Scientist: The target is glutaredoxin from a Candidatus Helarchaeota archaeon: MEPKTVSGNIQKHDVMLYTISTCIWCVRLKNKLKNRDIQYKYIDIDLIPHKEKERIKRQLREVKSRLAFPMMFVDDSFIPNMETDQKIEELVRDGNDV

The starting design is an 83-residue minibinder: NVSRDLIDQIGELVTEAHFLYSDFIKKYGKEGKLYREIRRLVKKAEKLLEDALKGSDQEYFRRKLEKYRREYEDLKRRVKALQ

Computed backbone of the complex, before any changes:
């Protein structure tokens, strides 16, 4: 399953989200990224076929044993939920350097 | 402050409740008593996580988590029984 891309002018780093379509925390994170004009990709793992969902969940458990969504990766590095706001500010600063 | 492990456990419940909610909607739609009960559990679990991130009463949040976990398991069994 190919992730969906949300366009934005800040593209210096790869931002990948794993999300659940009904989850308010996931919607809030997507909105934070969009409002800051950060390009990101995402997969709503509740909307993909069951086999792919279970495969992705197993892969994510290698990073964090208790899955809690959303999960954000920047350049393939996992960003803990408590650190996402700080990382977003870093992405904006890096993206605005000319 | 509430321990990181307890926060993670509450986050896991929120995740599981959302999977149940999304799966229920896909199969049965957004209607009926069971839909409303699942939606309510999801909202309660989300609020519990939000409050736990700001709170400090470890035992209060642990008790709520245990209660909502039992509600989740009950709802999961009732959804399974529809099949």
């Amino acid at each position: 399953m190919e992730p969906k891309t949300v366009s934005g002018n800040i593209q210096k780093h790869d931002v990948m989200l794993y999300t659940i379509s009904t989850c308010i925390w996931c919607v809030r994170l997507k909105n934070k990224l969009k409002n800051r004009d950060i390009q990101y990709k995402y997969i709503d793992i509740d909307l993909i076929p069951h086999k792919e969902k279970e495969r992705i969940k197993r892969q994510l458990r290698e990073v964090k044993s208790r899955l809690a969504f959303p999960m954000m990766f920047v350049d393939d590095s996992f960003i803990p939920n408590m650190e996402t706001d700080q990382k977003i500010e870093e992405l904006v600063r890096d993206g605005n350097d000319v | 402050n509430v321990s990181r492990d307890l926060i993670d456990q509450i986050g896991e419940l929120v995740t599981e409740a959302h999977f149940l909610y999304s799966d229920f909607i896909k199969k049965y739609g957004k209607e009926g008593k069971l839909y409303r009960e699942i939606r309510r559990l999801v909202k309660k679990a989300e609020k519990l996580l939000e409050d736990a991130l700001k709170g400090s009463d470890q035992e209060y949040f642990r008790r709520k988590l245990e209660k909502y976990r039992r509600e989740y398991e009950d709802l999961k069994r009732r959804v399974k029984a529809l099949q």

Where do they meet?

Colleague: The binder's first helix lies along target loops bearing Ile20 to Cys23 and Lys64 to Phe69, and reaches the target's helical Ile45, Asp46 and Lys53. Its second helix meets the target's Ile24 and Trp25. All structures and binding effects here are computed estimates, presumably reasonable, but not measurements.

Scientist: The first round puts isoleucine in place of the binder's Thr15, which rests against the target's Phe69 and hydrogen-bonds to the backbone there and at Leu67. Gain, loss or no change?

Colleague: A predicted loss, with no reliable placement of the binder. Isoleucine has no hydroxyl, so it probably leaves those backbone groups without a partner.

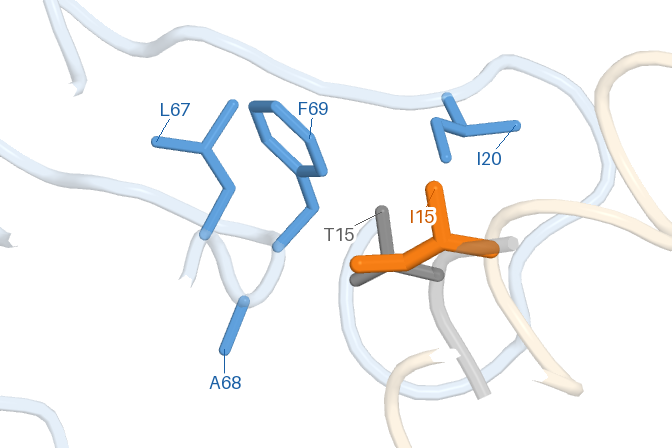
Isoleucine in place of Thr15 near the target's Leu67 and Phe69, with the old side chain gray, the new one orange and target residues blue. Throughout, dashed lines are the polar contacts of just the one model drawn; some don't hold up in repeat predictions, and the text doesn't count them.

Scientist: Next is lysine in place of Asp8, which forms a salt bridge with the target's Lys64. Does this variant lose or gain affinity?

Colleague: It is predicted to lose affinity, and its position on the target is uncertain. Reversing the charge likely turns attraction into repulsion.

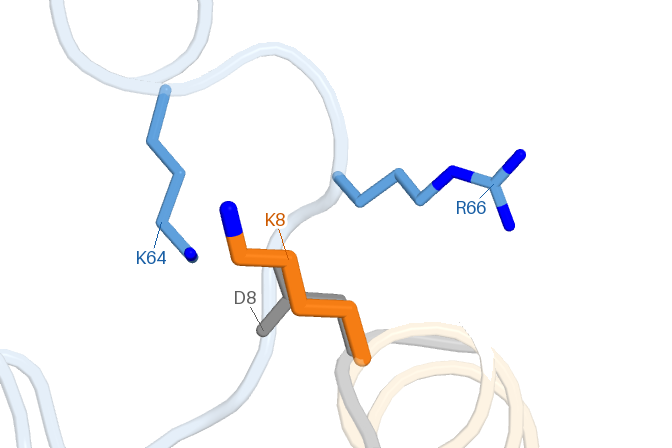
Lysine in place of Asp8, with the target's Lys64 and Arg66.

Scientist: Take serine in place of that same Asp8, plus valine in place of Gly11, which grazes the target's Leu67 and Ala68. Would binding suffer?

Colleague: Yes, it is expected to, and no trustworthy arrangement emerges. Serine gives up the charge and valine adds bulk; either could be responsible.

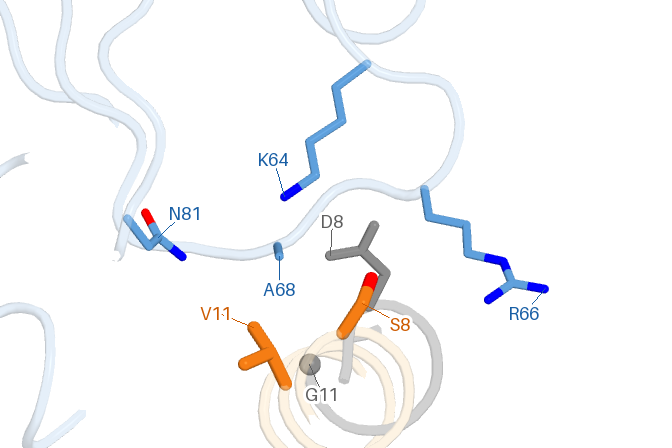
Serine in place of Asp8 and valine in place of Gly11, with the target's Lys64, Arg66 and Ala68.

Scientist: Now tyrosine in place of Arg4, which sits near the target's like-charged Lys64, and aspartate in place of Glu12, which lies against and pairs with the target's Arg66. Is binding tightened or loosened?

Colleague: Loosened, by the look of the prediction. Tyr4 skims the target's Met82 and Asp12 keeps the salt bridge, but the binder loses Thr15's hydrogen bond to target Phe69 and Asp23's salt bridge to target Lys53. Perhaps the shorter acid shifts the helix, though neither mutation is isolated.

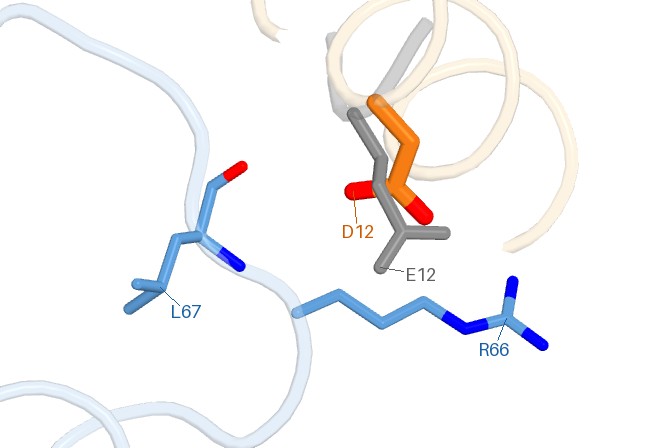
Aspartate in place of Glu12, with the target's Arg66 and Leu67.

Scientist: Consider glutamate in place of Asp8, the partner of target Lys64, and serine in place of Thr15, which bonds to the target's Leu67 and Phe69 backbone. Is it true that this outperforms the baseline?

Colleague: True, by a large predicted margin, and both mutations enter the baseline. Glu8 keeps the salt bridge, while Ser15 retains only the hydrogen bond to Phe69. A longer acid may reach more comfortably and a smaller hydroxyl side chain may fit more easily, but the credit can't be divided.

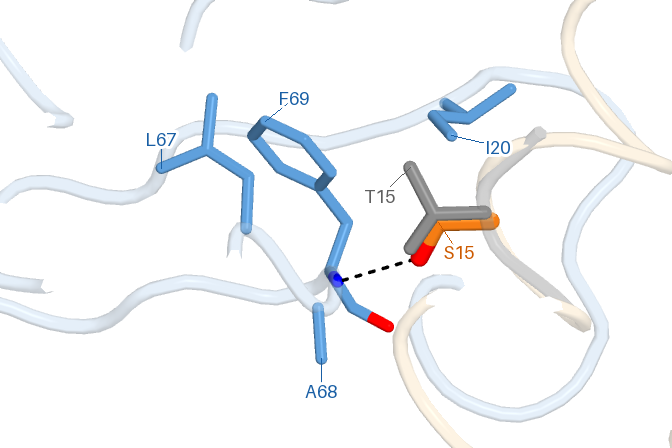
Serine in place of Thr15, with the target's Ile20, Leu67 and Phe69.

Scientist: Arginine in place of Tyr21, which leans on the target's Thr22: gain, loss or no change?

Colleague: Essentially no predicted change, so the baseline stays. Arg21 only brushes Thr22, the binder's His18 loses its bond to that residue's backbone, and the binder's Ser22 switches to the backbone of target Asp46. The ring seems to contribute little.

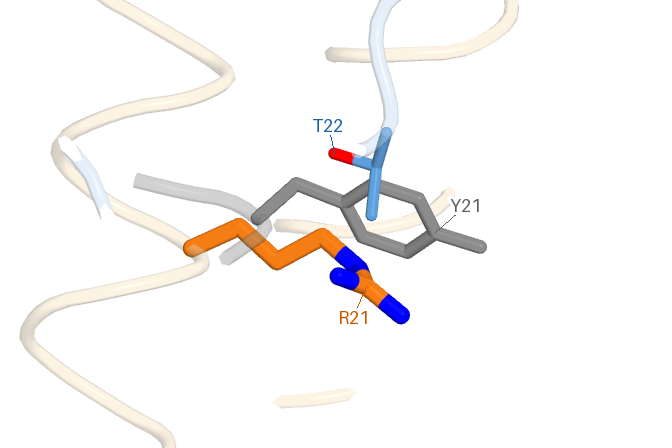
Arginine in place of Tyr21, beside the target's Thr22.

Scientist: How does affinity respond to lysine in place of Arg4, now grazing the target's Met82, and glutamate in place of Leu53, which lies against the target's Trp25?

Colleague: It falls in the prediction. Neither new residue holds a lasting contact, and the binder's Glu46 leaves the target's Ile24. Trading a hydrophobic neighbour of tryptophan for a charge is a plausible cause, though Lys4 may contribute.

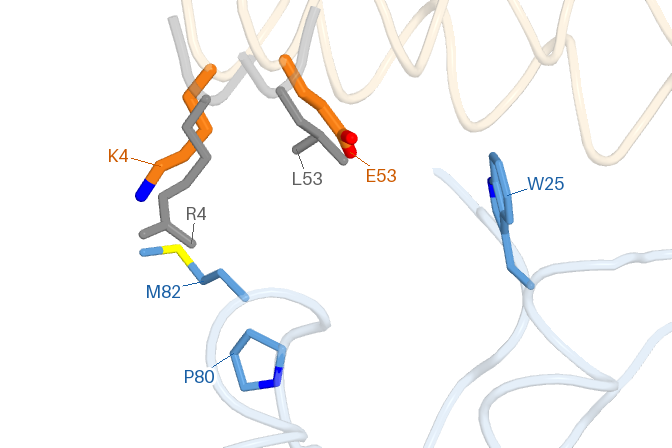
Lysine in place of Arg4 and glutamate in place of Leu53, with the target's Trp25 and Met82.

Scientist: Suppose the only mutation is valine in place of Gly11, which just reaches the target's Ala68. Would binding suffer?

Colleague: Yes, severely, according to the prediction. Val11 presses against Ala68, and the binder's Ser15 gains contact with the target's Phe69. More contact need not mean a better fit: glycine probably lets the helix sit close to this loop.

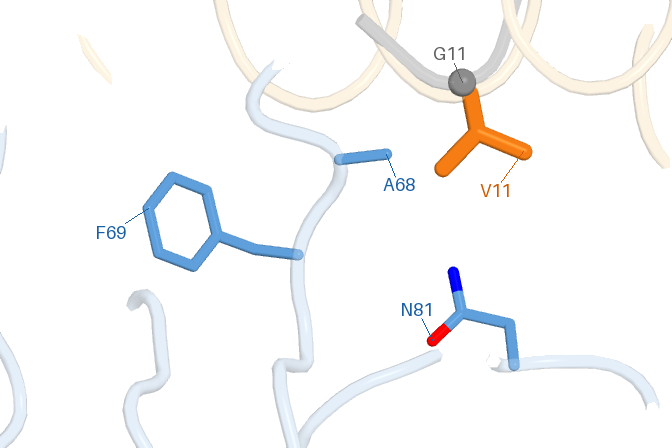
Valine in place of Gly11, with the target's Ala68 and Phe69.

Scientist: Then tryptophan in place of Asp5, salt-bridged to the target's Arg66, and tyrosine in place of Glu46, which touches the target's Ile24. Tighter or looser?

Colleague: Predicted to be much looser, with no dependable binding position. The lost charge pair or either bulky ring might explain it.

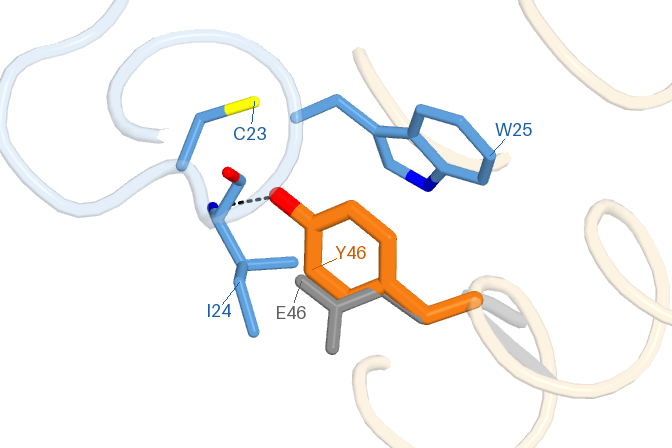
Tyrosine in place of Glu46, with the target's Ile24 and Trp25.

Scientist: Is it fair to say that phenylalanine in place of Glu8, the partner of target Lys64, beats the baseline?

Colleague: No, it is predicted to underperform badly. The ring spreads over the target's Lys64, Arg66, Leu67 and Ala68, but the salt bridge goes, and the binder's Asp5 and Gln9 lose their hold on Arg66. Added surface apparently can't replace charge pairing here.

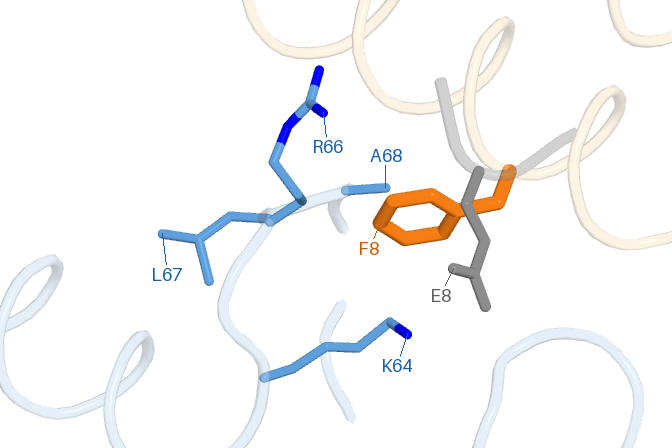
Phenylalanine in place of Glu8, with the target's Lys64, Arg66, Leu67 and Ala68.

Scientist: The binder's His18 nestles against the target's Ile20, Thr22 and Cys23, hydrogen-bonding to Thr22, while its Glu50 rests on the target's Trp25. With phenylalanine in place of His18 and threonine in place of Glu50, gain, loss or no change?

Colleague: A large predicted loss. Phe18 keeps the same neighbours without the hydrogen bonds, and Thr50 hardly reaches Trp25. Both could matter.

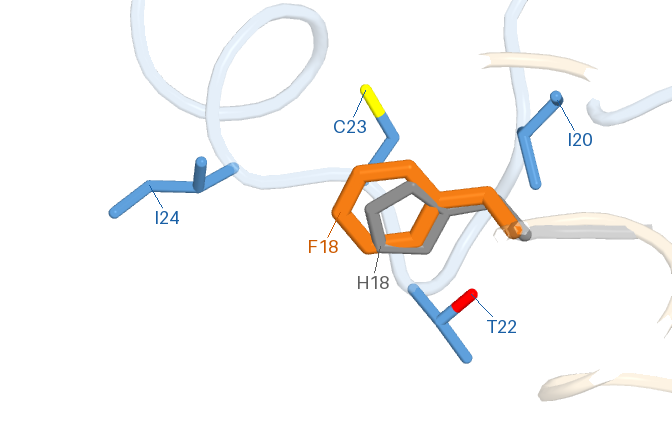
Phenylalanine in place of His18, with the target's Ile20, Thr22 and Cys23.

Scientist: Does lysine in place of Glu8, again the residue paired with target Lys64, lose or gain affinity?

Colleague: It loses a great deal of predicted affinity. Lys8 merely skims the target's Arg66 and Ala68. Together with the other variants here, that suggests this basic loop needs an acid opposite it.

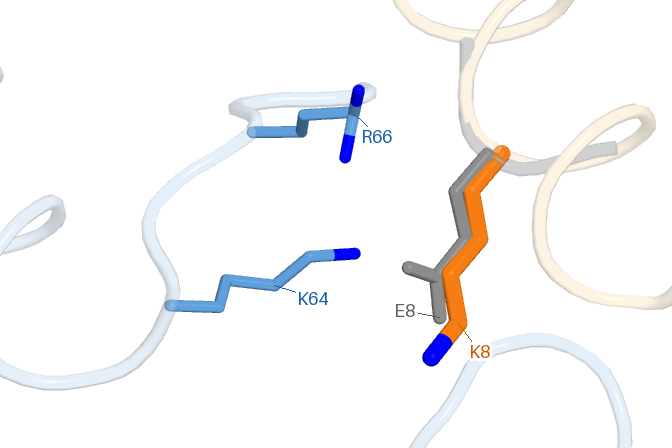
Lysine in place of Glu8, with the target's Lys64 and Arg66.

Scientist: With tyrosine in place of Ser15, which hydrogen-bonds to the backbone of the target's Phe69, would binding suffer?

Colleague: Yes, heavily, as modelled. Tyr15 lies against the target's Leu67 and Phe69 but makes no backbone bond. Its hydroxyl is probably too far from the helix to do serine's job.

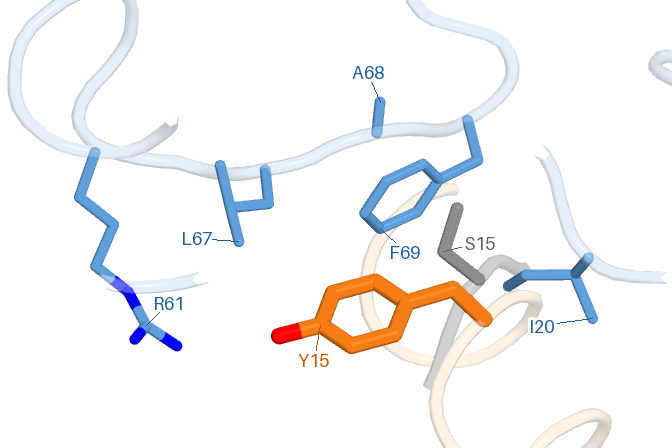
Tyrosine in place of Ser15, with the target's Leu67 and Phe69.

Scientist: Does tyrosine in place of Leu49, which sits against the target's Trp25, tighten or loosen binding?

Colleague: Seemingly neither in the prediction, so leucine stays. Tyr49 still meets Trp25, the binder's Val14 and Glu46 join it, and Glu50 swaps its packing there for a hydrogen bond. Meanwhile Glu46 leaves the target's Ile24, and His18 loses its bond to the target's Thr22 backbone. The exchanges may simply cancel.

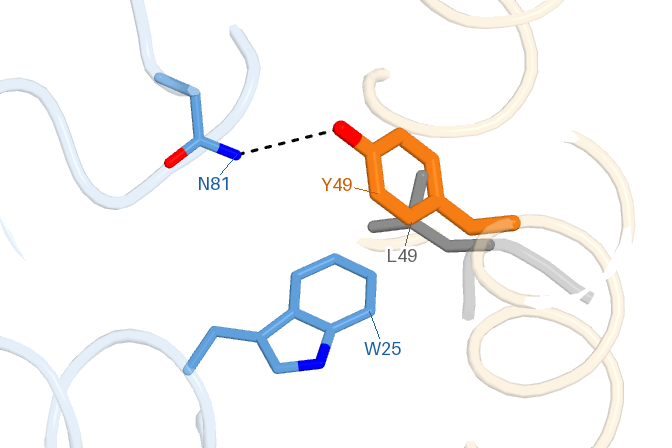
Tyrosine in place of Leu49, with the target's Trp25.

Scientist: Take glutamate in place of Asp5 and methionine in place of Glu12, where both original residues form salt bridges with the target's Arg66. Does that outperform the baseline?

Colleague: No, its predicted binding is weaker. Glu5 keeps its bridge and the binder's Glu8 gains contact with the target's Lys64, but Met12 lies along Arg66 without a charge. That missing pair is the likelier cause, though it isn't tested alone.

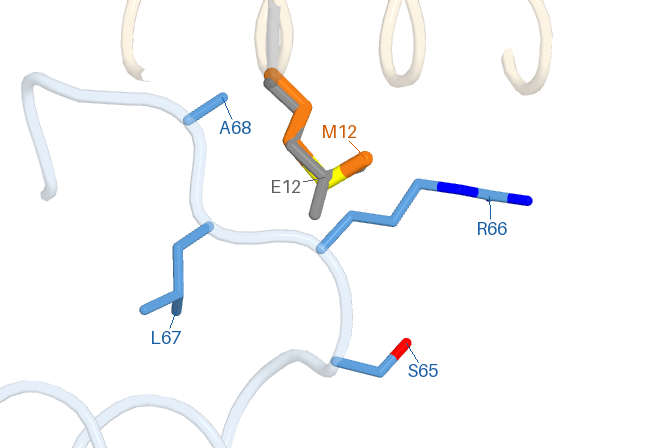
Methionine in place of Glu12, with the target's Arg66 and Leu67.

Scientist: Now lysine in place of Arg4, lightly touching the target's Met82, and tyrosine in place of Phe19, which sits among the target's Ile20, Ile45, Asp46, Lys53, Lys57 and Phe69. Gain, loss or no change?

Colleague: A large computed loss. Lys4 has no stable contact, and Tyr19 no longer meets Asp46 or Lys57. The added hydroxyl may fit poorly in this partly hydrophobic pocket, but Lys4 appears in another losing pair too, so the blame is uncertain.

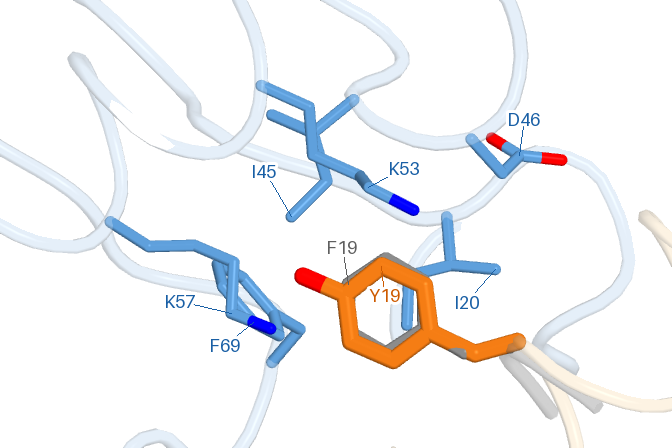
Tyrosine in place of Phe19, with the target's Ile20, Ile45, Lys53 and Phe69.

Scientist: What happens to affinity with asparagine in place of His18, which contacts the target's Ile20 and Cys23 and hydrogen-bonds to both the side chain and backbone of its Thr22?

Colleague: It gains predicted affinity, and Asn18 joins the baseline. It stays against Ile20 and Cys23 and keeps the side-chain bond to Thr22, while the binder's Glu46 gains a hydrogen bond to the target's Ile24 backbone. A smaller polar residue may let the second helix settle better.

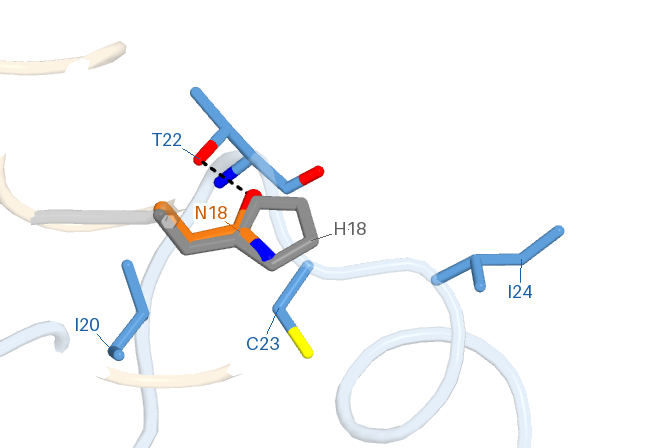
Asparagine in place of His18, with the target's Ile20, Thr22, Cys23 and Ile24.

Scientist: Consider histidine in place of Ser15 and methionine in place of Lys26, where the originals hydrogen-bond to the target's backbone at Phe69 and Asp46, respectively. Would binding suffer?

Colleague: Yes, a steep drop is predicted. His15 contacts the target's Ile20, Leu67 and Phe69, and Met26 grazes its Asp46 and Leu47, but both backbone bonds vanish, and the binder's Gln9 leaves the target's Arg66. Crowding at position 15 would fit the earlier rounds, although Met26 may share responsibility.

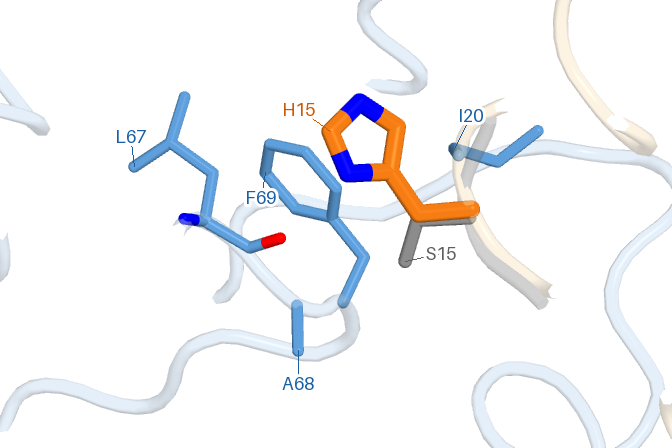
Histidine in place of Ser15, with the target's Ile20, Leu67 and Phe69.

Scientist: Which design comes out best overall?

Colleague: The one carrying Glu8, Ser15 and Asn18, predicted to bind far better than the start, with a confidently modelled interface: NVSRDLIEQIGELVSEANFLYSDFIKKYGKEGKLYREIRRLVKKAEKLLEDALKGSDQEYFRRKLEKYRREYEDLKRRVKALQ

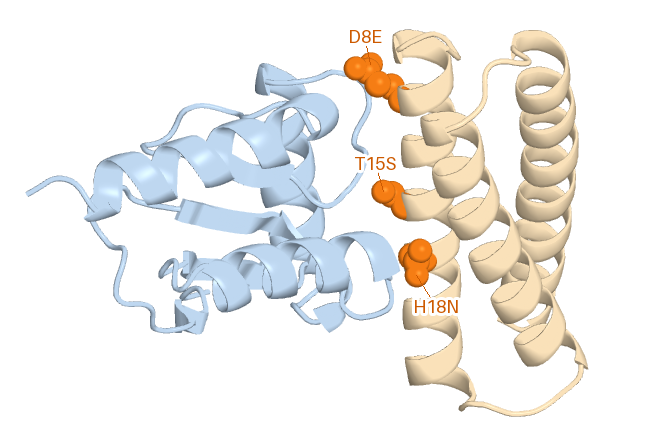
The final complex, with the target pale blue, the binder pale orange and side chains that differ from the start as orange spheres.

Scientist: So what does this target want from a binder?

Colleague: The predictions favor acids facing its basic loop: Glu8 for the target's Lys64, and Asp5 and Glu12 for its Arg66. They favor glycine at binder position 11 and compact hydrogen-bonding residues at 15 and 18, with serine meeting the target's Phe69 backbone and asparagine its Thr22.

On less direct evidence, they favor keeping the binder's Phe19 in the pocket by the target's Ile20, Ile45 and Phe69, with Ser22, Asp23 and Lys26 supplying polar contacts to the target's Asp46 and Lys53. The target's Trp25 appears to suit hydrophobic neighbours at binder positions 49 and 53. Positions 21 and 49 each tolerate the one substitution tried.

The things to avoid are a positive or aromatic residue at 8, added bulk at 11 or 15, and trading salt bridges or backbone hydrogen bonds for mere contact area.